# Substitutions in a minibinder against a Coriobacteriia PIN domain-containing protein

The target is a PIN domain-containing protein from Coriobacteriia, or possibly one domain of it.

Target sequence: MTSLLFDANALIYWAHPDSIYHDEISCLIDEAFLNQGSVYALSSSLNEVYYILHRHYMEEPEARESLRDIAETFDLVDLTGLFVFESIDSDEPDYEDGLIRVAAEELQVDAIISYDKAAFKSSFVPKMTAREAYEEFFQESESSKG

Starting 67-residue minibinder: HKSVAEQLDELRQLIKRVKASDLPSPEKRAHYSRFLDRLEALQAKAGPPDAKGVKNVILVAKFLIRR

Predicted complex (target, then binder):
């Protein structure tokens, strides 16, 4: 069973239908659900999602409904004090990325879904874009149809 | 007597087959709509262990219809 943890920016791309990554993220979620997989988000990531959506893309009620869509689609991981200390002590360049990495490693997910080229280099959980995760976990070989 | 879980897995497989088929998009959407009706009926019968899975596949069906 494939399990995937999405970072805050991947959630924003999904919540905003005009993003160039919306369709590939939606396809990845569909495949996960059709194959009994799980999609996770760290609960604190929704604060950043709300801030960015409301500030840049939509009115407050719409941003709140986007959070509802995320909370109803993703399994929310509680932010714990332990995650905070482990991120502070990590070698991640960005503290908030450190929170994502700690959650992913504690859950032992199969991949972190992210478009950040600099983040997660030391994580034992691999970082993938939605297209990369789709190809790794769900795409059957095109040449072996039949 | 199929369980909710067994019926849900059958619906997952049907969605996968239609999604992978060469059918025109309007025909695919017609299939997805019929599957959605079955999923919503299944949701009414699902207990706590199956509720999340049924809800997730409902979401997939709705998204595929909107395309």
């Amino acid at each position: 069973m494939t399990s995937l943890l999405f970072d805050a920016n991947a959630l924003i791309y999904w919540a905003h239908p005009d993003s160039i990554y919306h369709d590939e993220i939606s396809c990845l979620i569909d495949e996960a659900f059709l194959n009994q997989g799980s999609v996770y988000a760290l609960s604190s990531s929704l604060n950043e999602v709300y801030y960015i959506l409301h500030r840049h893309y939509m009115e407050e009620p719409e941003a709140r409904e986007s959070l509802r869509d995320i909370a109803e689609t993703f399994d929310l991981v509680d932010l714990t004090g332990l995650f905070v200390f482990e991120s502070i002590d990590s070698d991640e360049p960005d503290y908030e990325d450190g929170l994502i990495r700690v959650a992913a490693e504690e859950l032992q997910v199969d991949a972190i879904i992210s478009y950040d080229k600099a983040a997660f280099k030391s994580s034992f959980v691999p970082k993938m874009t939605a297209r990369e995760a789709y190809e790794e976990f769900f795409q059957e070989s095109e040449s072996s149809k039949g | 007597h199929k369980s909710v879980a067994e019926q849900l897995d059958e619906l997952r497989q049907l969605i996968k087959r239609v999604k992978a088929s060469d059918l025109p998009s309007p025909e695919k959407r017609a299939h997805y709509s019929r599957f959605l009706d079955r999923l919503e009926a299944l949701q009414a019968k699902a207990g706590p262990p199956d509720a999340k899975g049924v809800k997730n596949v409902i979401l997939v069906a709705k998204f595929l219809i909107r395309r």

The site centres on a target helix bearing hydrophobic Phe33 and Leu34 beside acidic Asp30 and Glu31. Nearby lie Gln36 in a loop, Glu72 and Thr73 in another helix, and Asp75 in a strand. The binder meets this surface with helices 1 and 3.

All structures and substitution effects are inferred from computation, not measured. Each design is built on and compared with the reference, the best design so far. Substituted residues are the binder's, and the partners they contact are the target's.

## K19Q/K52E

Lys19 in helix 1 forms a salt bridge with target Glu31. Lys52 in helix 3 forms one with Asp75 and hydrogen-bonds to the Glu72 backbone. Within the binder, the K19Q/K52E change leaves predicted affinity about the same, and the starting design remains the reference.

Gln19 only grazes Glu31 and Leu34, and Glu52 sits near the like-charged Asp75. New contacts may compensate: binder Leu59 reaches Phe33, and Arg67 pairs with Asp30.

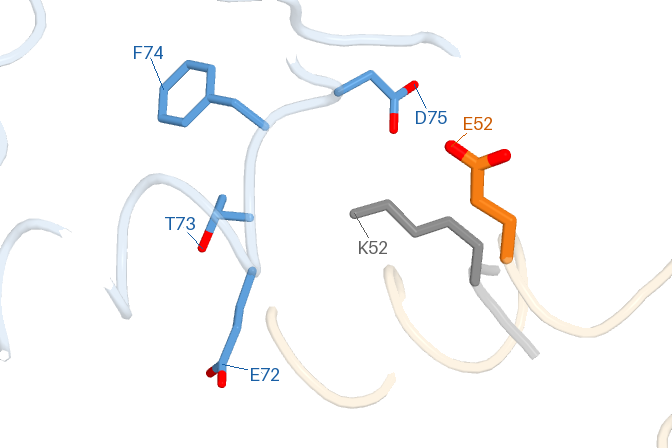
K52E near Glu72 and Asp75, with the old side chain gray, the new one orange and target residues blue. These views use one predicted model apiece and draw its polar contacts as dashes; only those that persist from model to model count as bonds in the text.

## K16W/F63K

Lys16 in helix 1 lies against target Leu34 and hydrogen-bonds to its backbone and to Asn35. Phe63 in helix 3 rests on Ser26. Should K16W/F63K be adopted, the target is predicted to be held far more weakly.

Trp16 makes no lasting contact. Lys63 gains a hydrogen bond to Ser26 and a salt bridge with Asp30, which apparently cannot make up for losing Lys16's contacts, the Phe63 ring, or both.

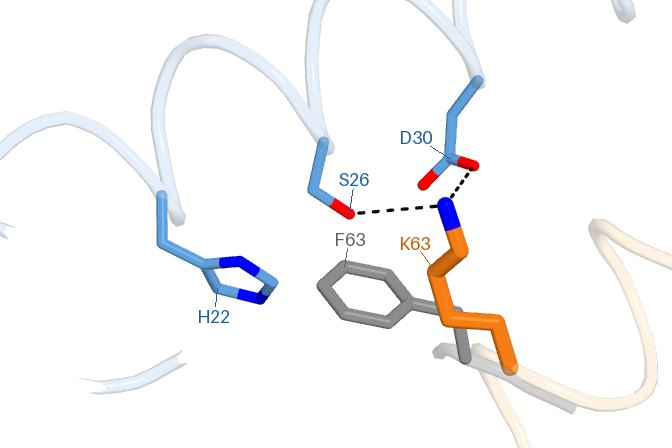
F63K with target His22, Ser26 and Asp30.

## K16L/N56K

Lys16 touches target Leu34 and Asn35, while Asn56 in helix 3 rests against Phe33. What K16L/N56K does to predicted binding is weaken it.

Lys56 keeps the Phe33 contact and adds a salt bridge with Asp75. Leu16 still meets Leu34, but its hydrocarbon side chain cannot hydrogen-bond, a plausible source of the loss.

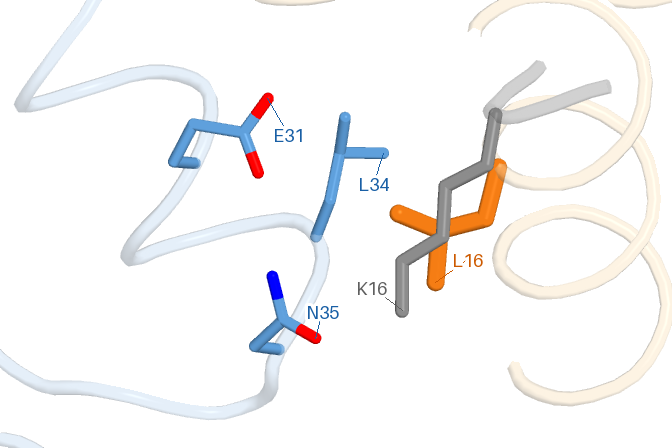
K16L with target Glu31, Leu34 and Asn35.

## S25A/K45V/N56Q

Ser25 and Lys45 in helix 2 have no persistent target contact, and Asn56 touches Phe33. Bottom line on S25A/K45V/N56Q: predicted binding essentially unaffected, with the reference unchanged.

Ala25 and Val45 also stay clear of the target. Gln56, a slightly longer amide, appears to do the same job against Phe33.

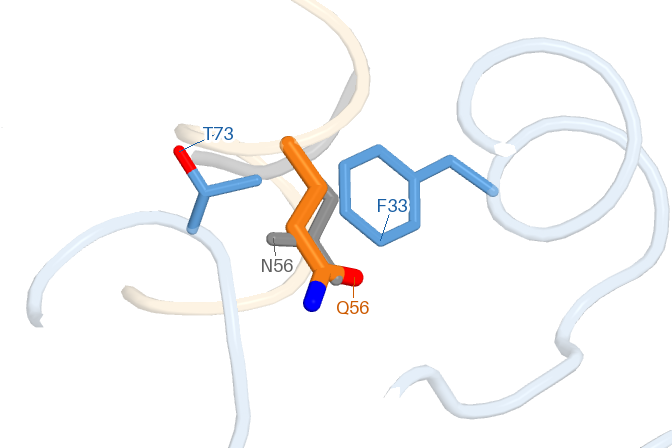
N56Q with target Phe33 and Thr73.

## D37A/N56Q/F63W

Asp37 in helix 2 lies outside the interface, Asn56 touches target Phe33, and Phe63 touches Ser26. The D37A/N56Q/F63W change increases the binder's predicted affinity, and this design becomes the reference.

Trp63 nestles against Trp14, Ile29, Phe33 and Thr73, and binder Arg67 pairs with Asp30. Ala37 remains outside the interface and Gln56 stays on Phe33. The larger indole ring covering a mostly hydrophobic patch is the likeliest explanation, although F63W is not tested alone.

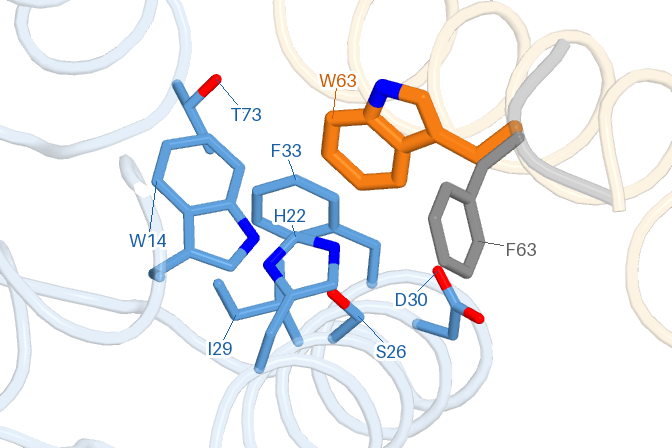
F63W with target Trp14, Ser26, Ile29, Phe33 and Thr73.

## K16R/V60F

Lys16 contacts target Leu34 and Asn35, and Val60 in helix 3 sits against Asp30, Phe33 and Leu34. With K16R/V60F adopted, the expected hold on the target is far weaker.

No reliable bound arrangement emerges. Phenylalanine may be too bulky for valine's place against the target helix, though Arg16 could also contribute.

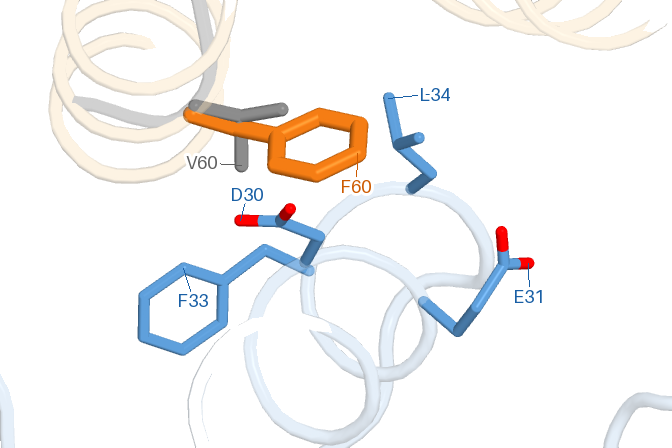
V60F laid onto the reference's pose, with target Asp30, Phe33 and Leu34.

## K16F/K52H

Lys16 hydrogen-bonds to target Asn35 beside Leu34, and Lys52 pairs with Asp75. What K16F/K52H does to modelled binding is weaken it.

Phe16 loses steady contact, and His52 offers Asp75 a hydrogen bond in place of the salt bridge. Since the earlier design containing K52E was tolerated, position 16 is the likelier cause.

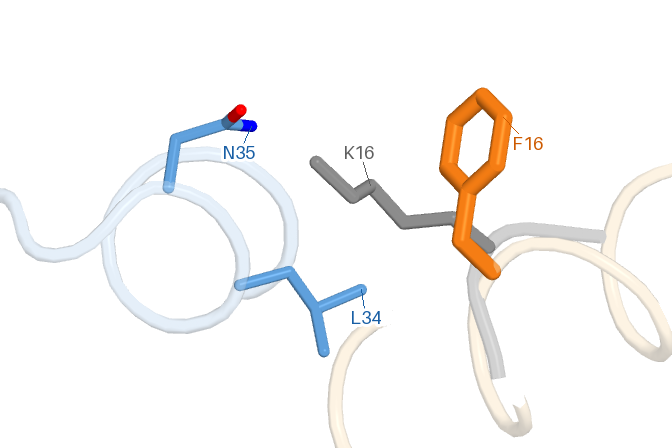
K16F with target Leu34 and Asn35.

## K16M/L59V/R67K

Lys16 meets target Leu34 and Asn35, Leu59 in helix 3 brushes Phe33, Glu72 and Thr73, and the terminal Arg67 pairs with Asp30. Bottom line on K16M/L59V/R67K: poorer predicted binding.

Met16 keeps only Leu34, Val59 makes glancing contacts, and Lys67 lacks the Asp30 salt bridge. Binder Lys52 gains hydrogen bonds to the Ala71 and Phe74 backbones, and Lys55 pairs with Asp69, but Trp63 leaves Trp14, Ile29 and Phe33. The binder seems to shift, trading hydrophobic packing for polar contacts.

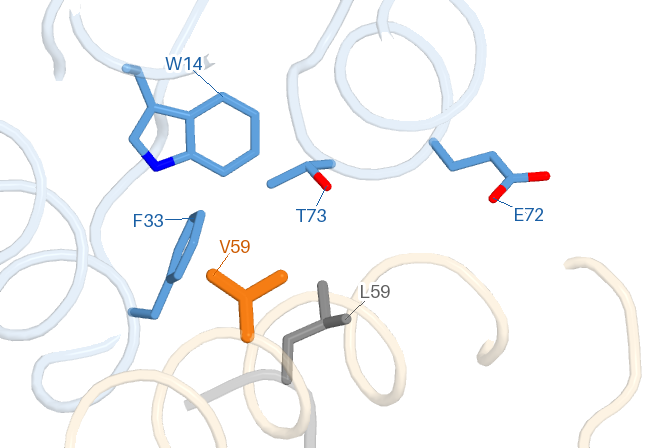
L59V with target Trp14, Phe33, Glu72 and Thr73.

## D9E/Q56G/L59I

Asp9 in helix 1 now only grazes target Gln36, Gln56 rests on Phe33, and Leu59 lightly touches Phe33, Glu72 and Thr73. Within the binder, the D9E/Q56G/L59I change greatly decreases predicted affinity.

Glu9 hydrogen-bonds to Gln36 and Ile59 settles against Phe33 and Thr73. However, Gly56 scarcely reaches Phe33, and binder Trp63 loses that residue. Glycine has no side chain and tends to destabilize helices, so it may loosen the packing around Phe33.

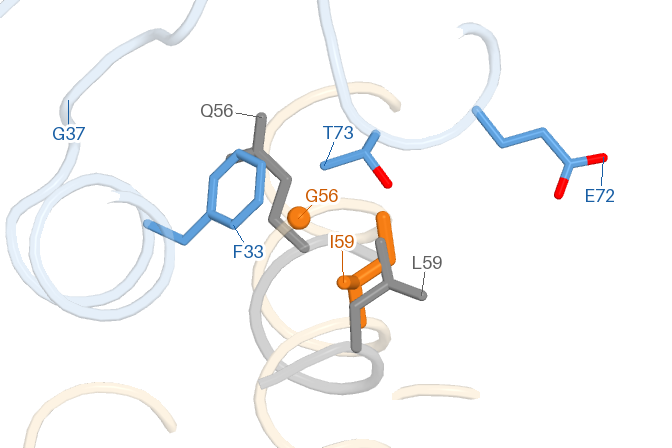
L59I and Q56G with target Phe33, Glu72 and Thr73.

## K19M/W63M

Lys19 pairs with target Glu31, and Trp63 covers Trp14, Ile29, Phe33 and Thr73. Should K19M/W63M be adopted, the target is expected to be held much more weakly.

Met19 exchanges the salt bridge for contact with Leu34, while Met63 finds no stable partner. An earlier design lost the Glu31 bridge without apparent cost, which points to the missing indole ring.

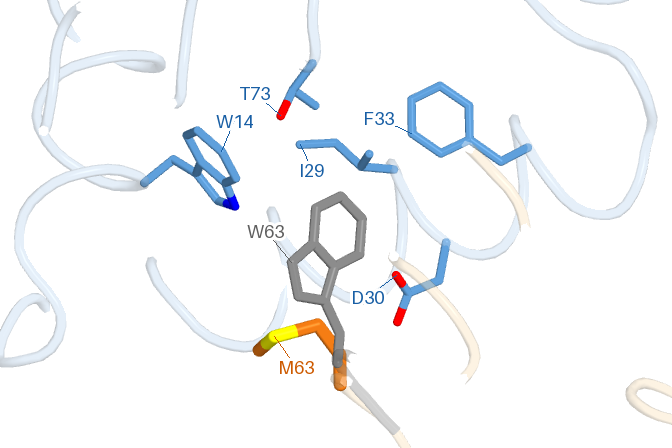
W63M with target Trp14, Ile29, Phe33 and Thr73.

## R12F/I15K/R67K

In helix 1, Arg12 hydrogen-bonds to the target's Phe33 backbone and lies along Leu34 and Gln36, while Ile15 touches Leu34. Arg67 pairs with Asp30. What R12F/I15K/R67K does to predicted binding is weaken it severely.

The binder cannot be placed with any certainty. Phe12 cannot supply arginine's hydrogen bond, and Lys15 would bring a charge to hydrophobic Leu34, but the effects cannot be separated.

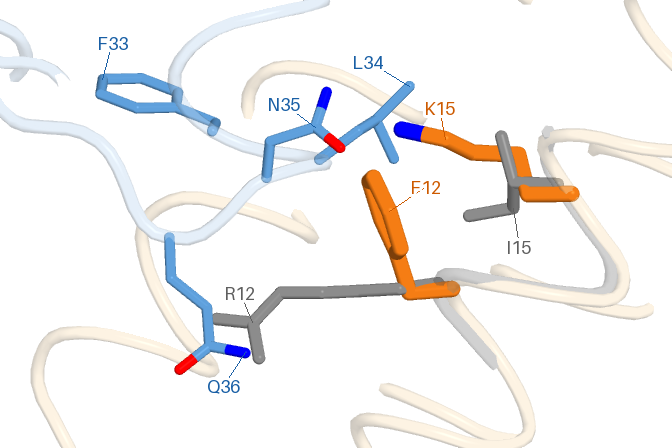
R12F and I15K laid onto the reference's pose, with target Phe33, Leu34 and Gln36.

## D22G/R34E

Binder Asp22, in a loop, and binder Arg34, in helix 2, make no sustained contact with the target. Bottom line on D22G/R34E: improved predicted binding, making this design the reference.

Neither new residue engages the target, so contacts do not explain the gain. An effect on the binder's own fold, such as glycine easing a turn, is possible.

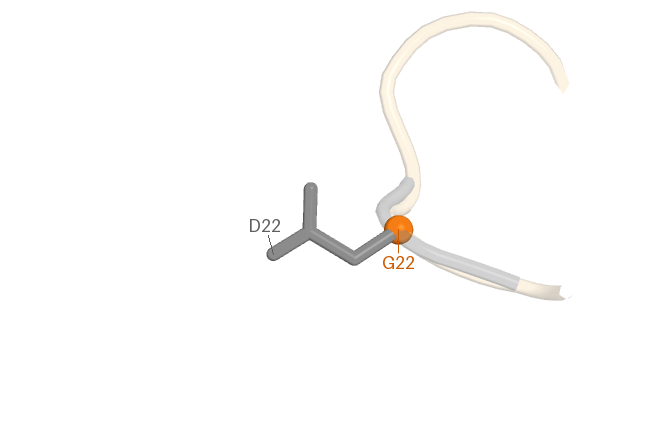
D22G, with no target residue near enough to be drawn.

## I15V/W63V

Ile15 touches target Leu34, and Trp63 spans the patch around Trp14 and Phe33. The I15V/W63V change sharply decreases the binder's computed affinity.

Val15 retains Leu34, whereas Val63 only skims Ser26 and Asp30. As with methionine, hydrophobicity at position 63 seems insufficient without a broad ring.

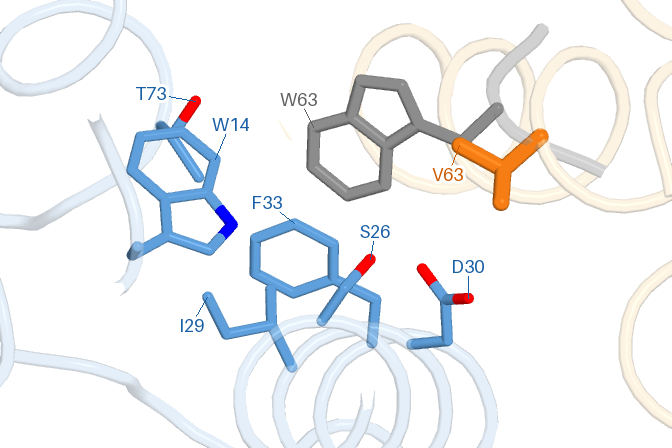
W63V with target Trp14, Ser26, Ile29, Asp30 and Phe33.

## R12L/K16R/K52E

Arg12 and Lys16 hydrogen-bond to the target on either side of Leu34, and Lys52 pairs with Asp75. Should R12L/K16R/K52E be adopted, the predicted hold on the target is far weaker.

The complex has no dependable geometry. Leu12 cannot make the side-chain hydrogen bond to the Phe33 backbone, Arg16 may fit less well than lysine, and Glu52 could repel Asp75. Any of these might contribute.

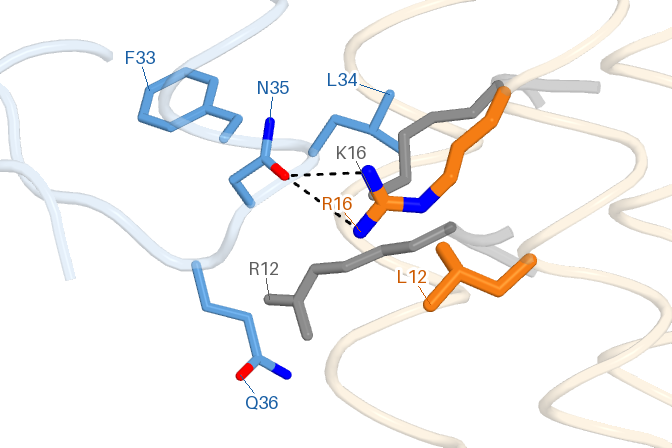
K16R and R12L with target Phe33, Leu34, Asn35 and Gln36.

## K52Q/K55R/Q56V

Along helix 3, Lys52 pairs with target Asp75, Lys55 brushes Glu72, and Gln56 rests on Phe33. What K52Q/K55R/Q56V does to expected binding is weaken it greatly.

No trustworthy placement is found, so the cause is uncertain. Gln52 removes a charge, and the branched Val56 may suit the helix and Phe33 less well than asparagine, glutamine or lysine.

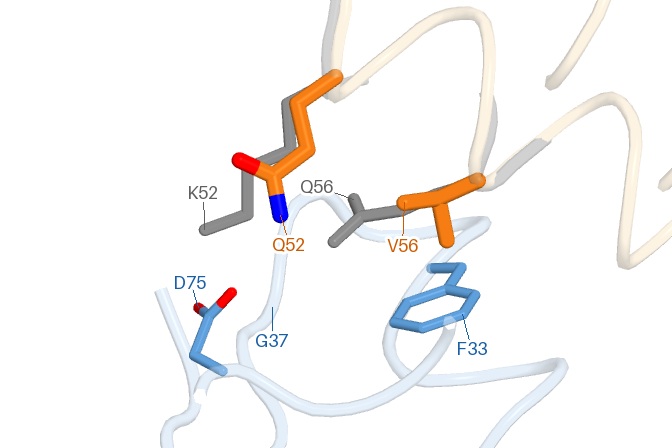
Q56V and K52Q laid onto the reference's pose, with target Phe33 and Asp75.

## R12Y/L59A

Arg12 contacts the target's Phe33 backbone, Leu34 and Gln36, while Leu59 only skims Glu72 and Thr73. Bottom line on R12Y/L59A: much poorer predicted binding.

The binder's position is left unresolved, as with the other Arg12 replacements. Tyrosine may be unable to reproduce arginine's reach and hydrogen bonding, though Ala59 could share the blame.

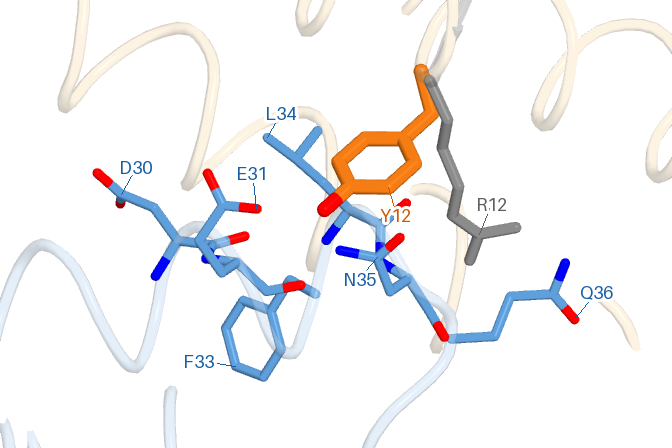
R12Y laid onto the reference's pose, with target Phe33, Leu34 and Gln36.

## The resulting design and what the target wants

The best design overall carries D37A/N56Q/F63W and D22G/R34E, and is predicted to bind far better than the starting design.

Final sequence: HKSVAEQLDELRQLIKRVKASGLPSPEKRAHYSEFLARLEALQAKAGPPDAKGVKQVILVAKWLIRR

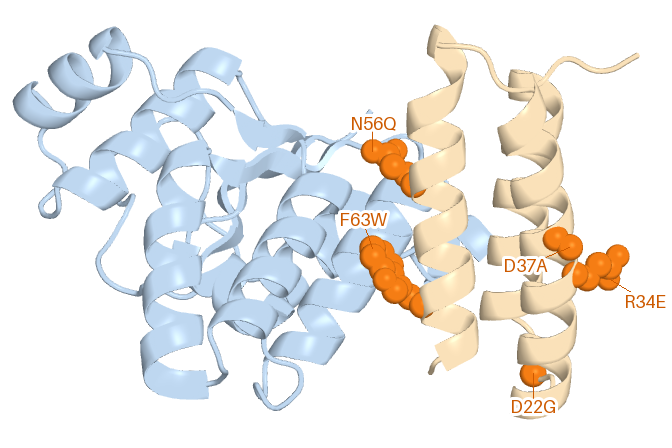
The final complex, with the target pale blue, the binder pale orange and side chains that differ from the start as orange spheres.

The predictions favor close packing around target Phe33 and Leu34. On binder helix 3, this means tryptophan at 63 to reach Trp14, Ile29, Phe33 and Thr73, a compact valine at 60, and glutamine or asparagine at 56. On helix 1, they favor hydrophobic Ile15 against Leu34, flanked by Arg12 and Lys16, whose long side chains both pack and donate hydrogen bonds.

Binder Lys19, Lys52 and Arg67 complement target Glu31, Asp75 and Asp30, although the first two appear dispensable in the starting design. Away from the interface, Gly22, Glu34 and Ala37 accompany the binder's predicted gains for reasons the contacts leave open.

Because substitutions come in groups, individual assignments remain inferences. The predictions argue against replacing Arg12 or Lys16, shrinking Trp63, enlarging Val60, placing glycine or valine at 56, or giving up the central packing for extra polar contacts.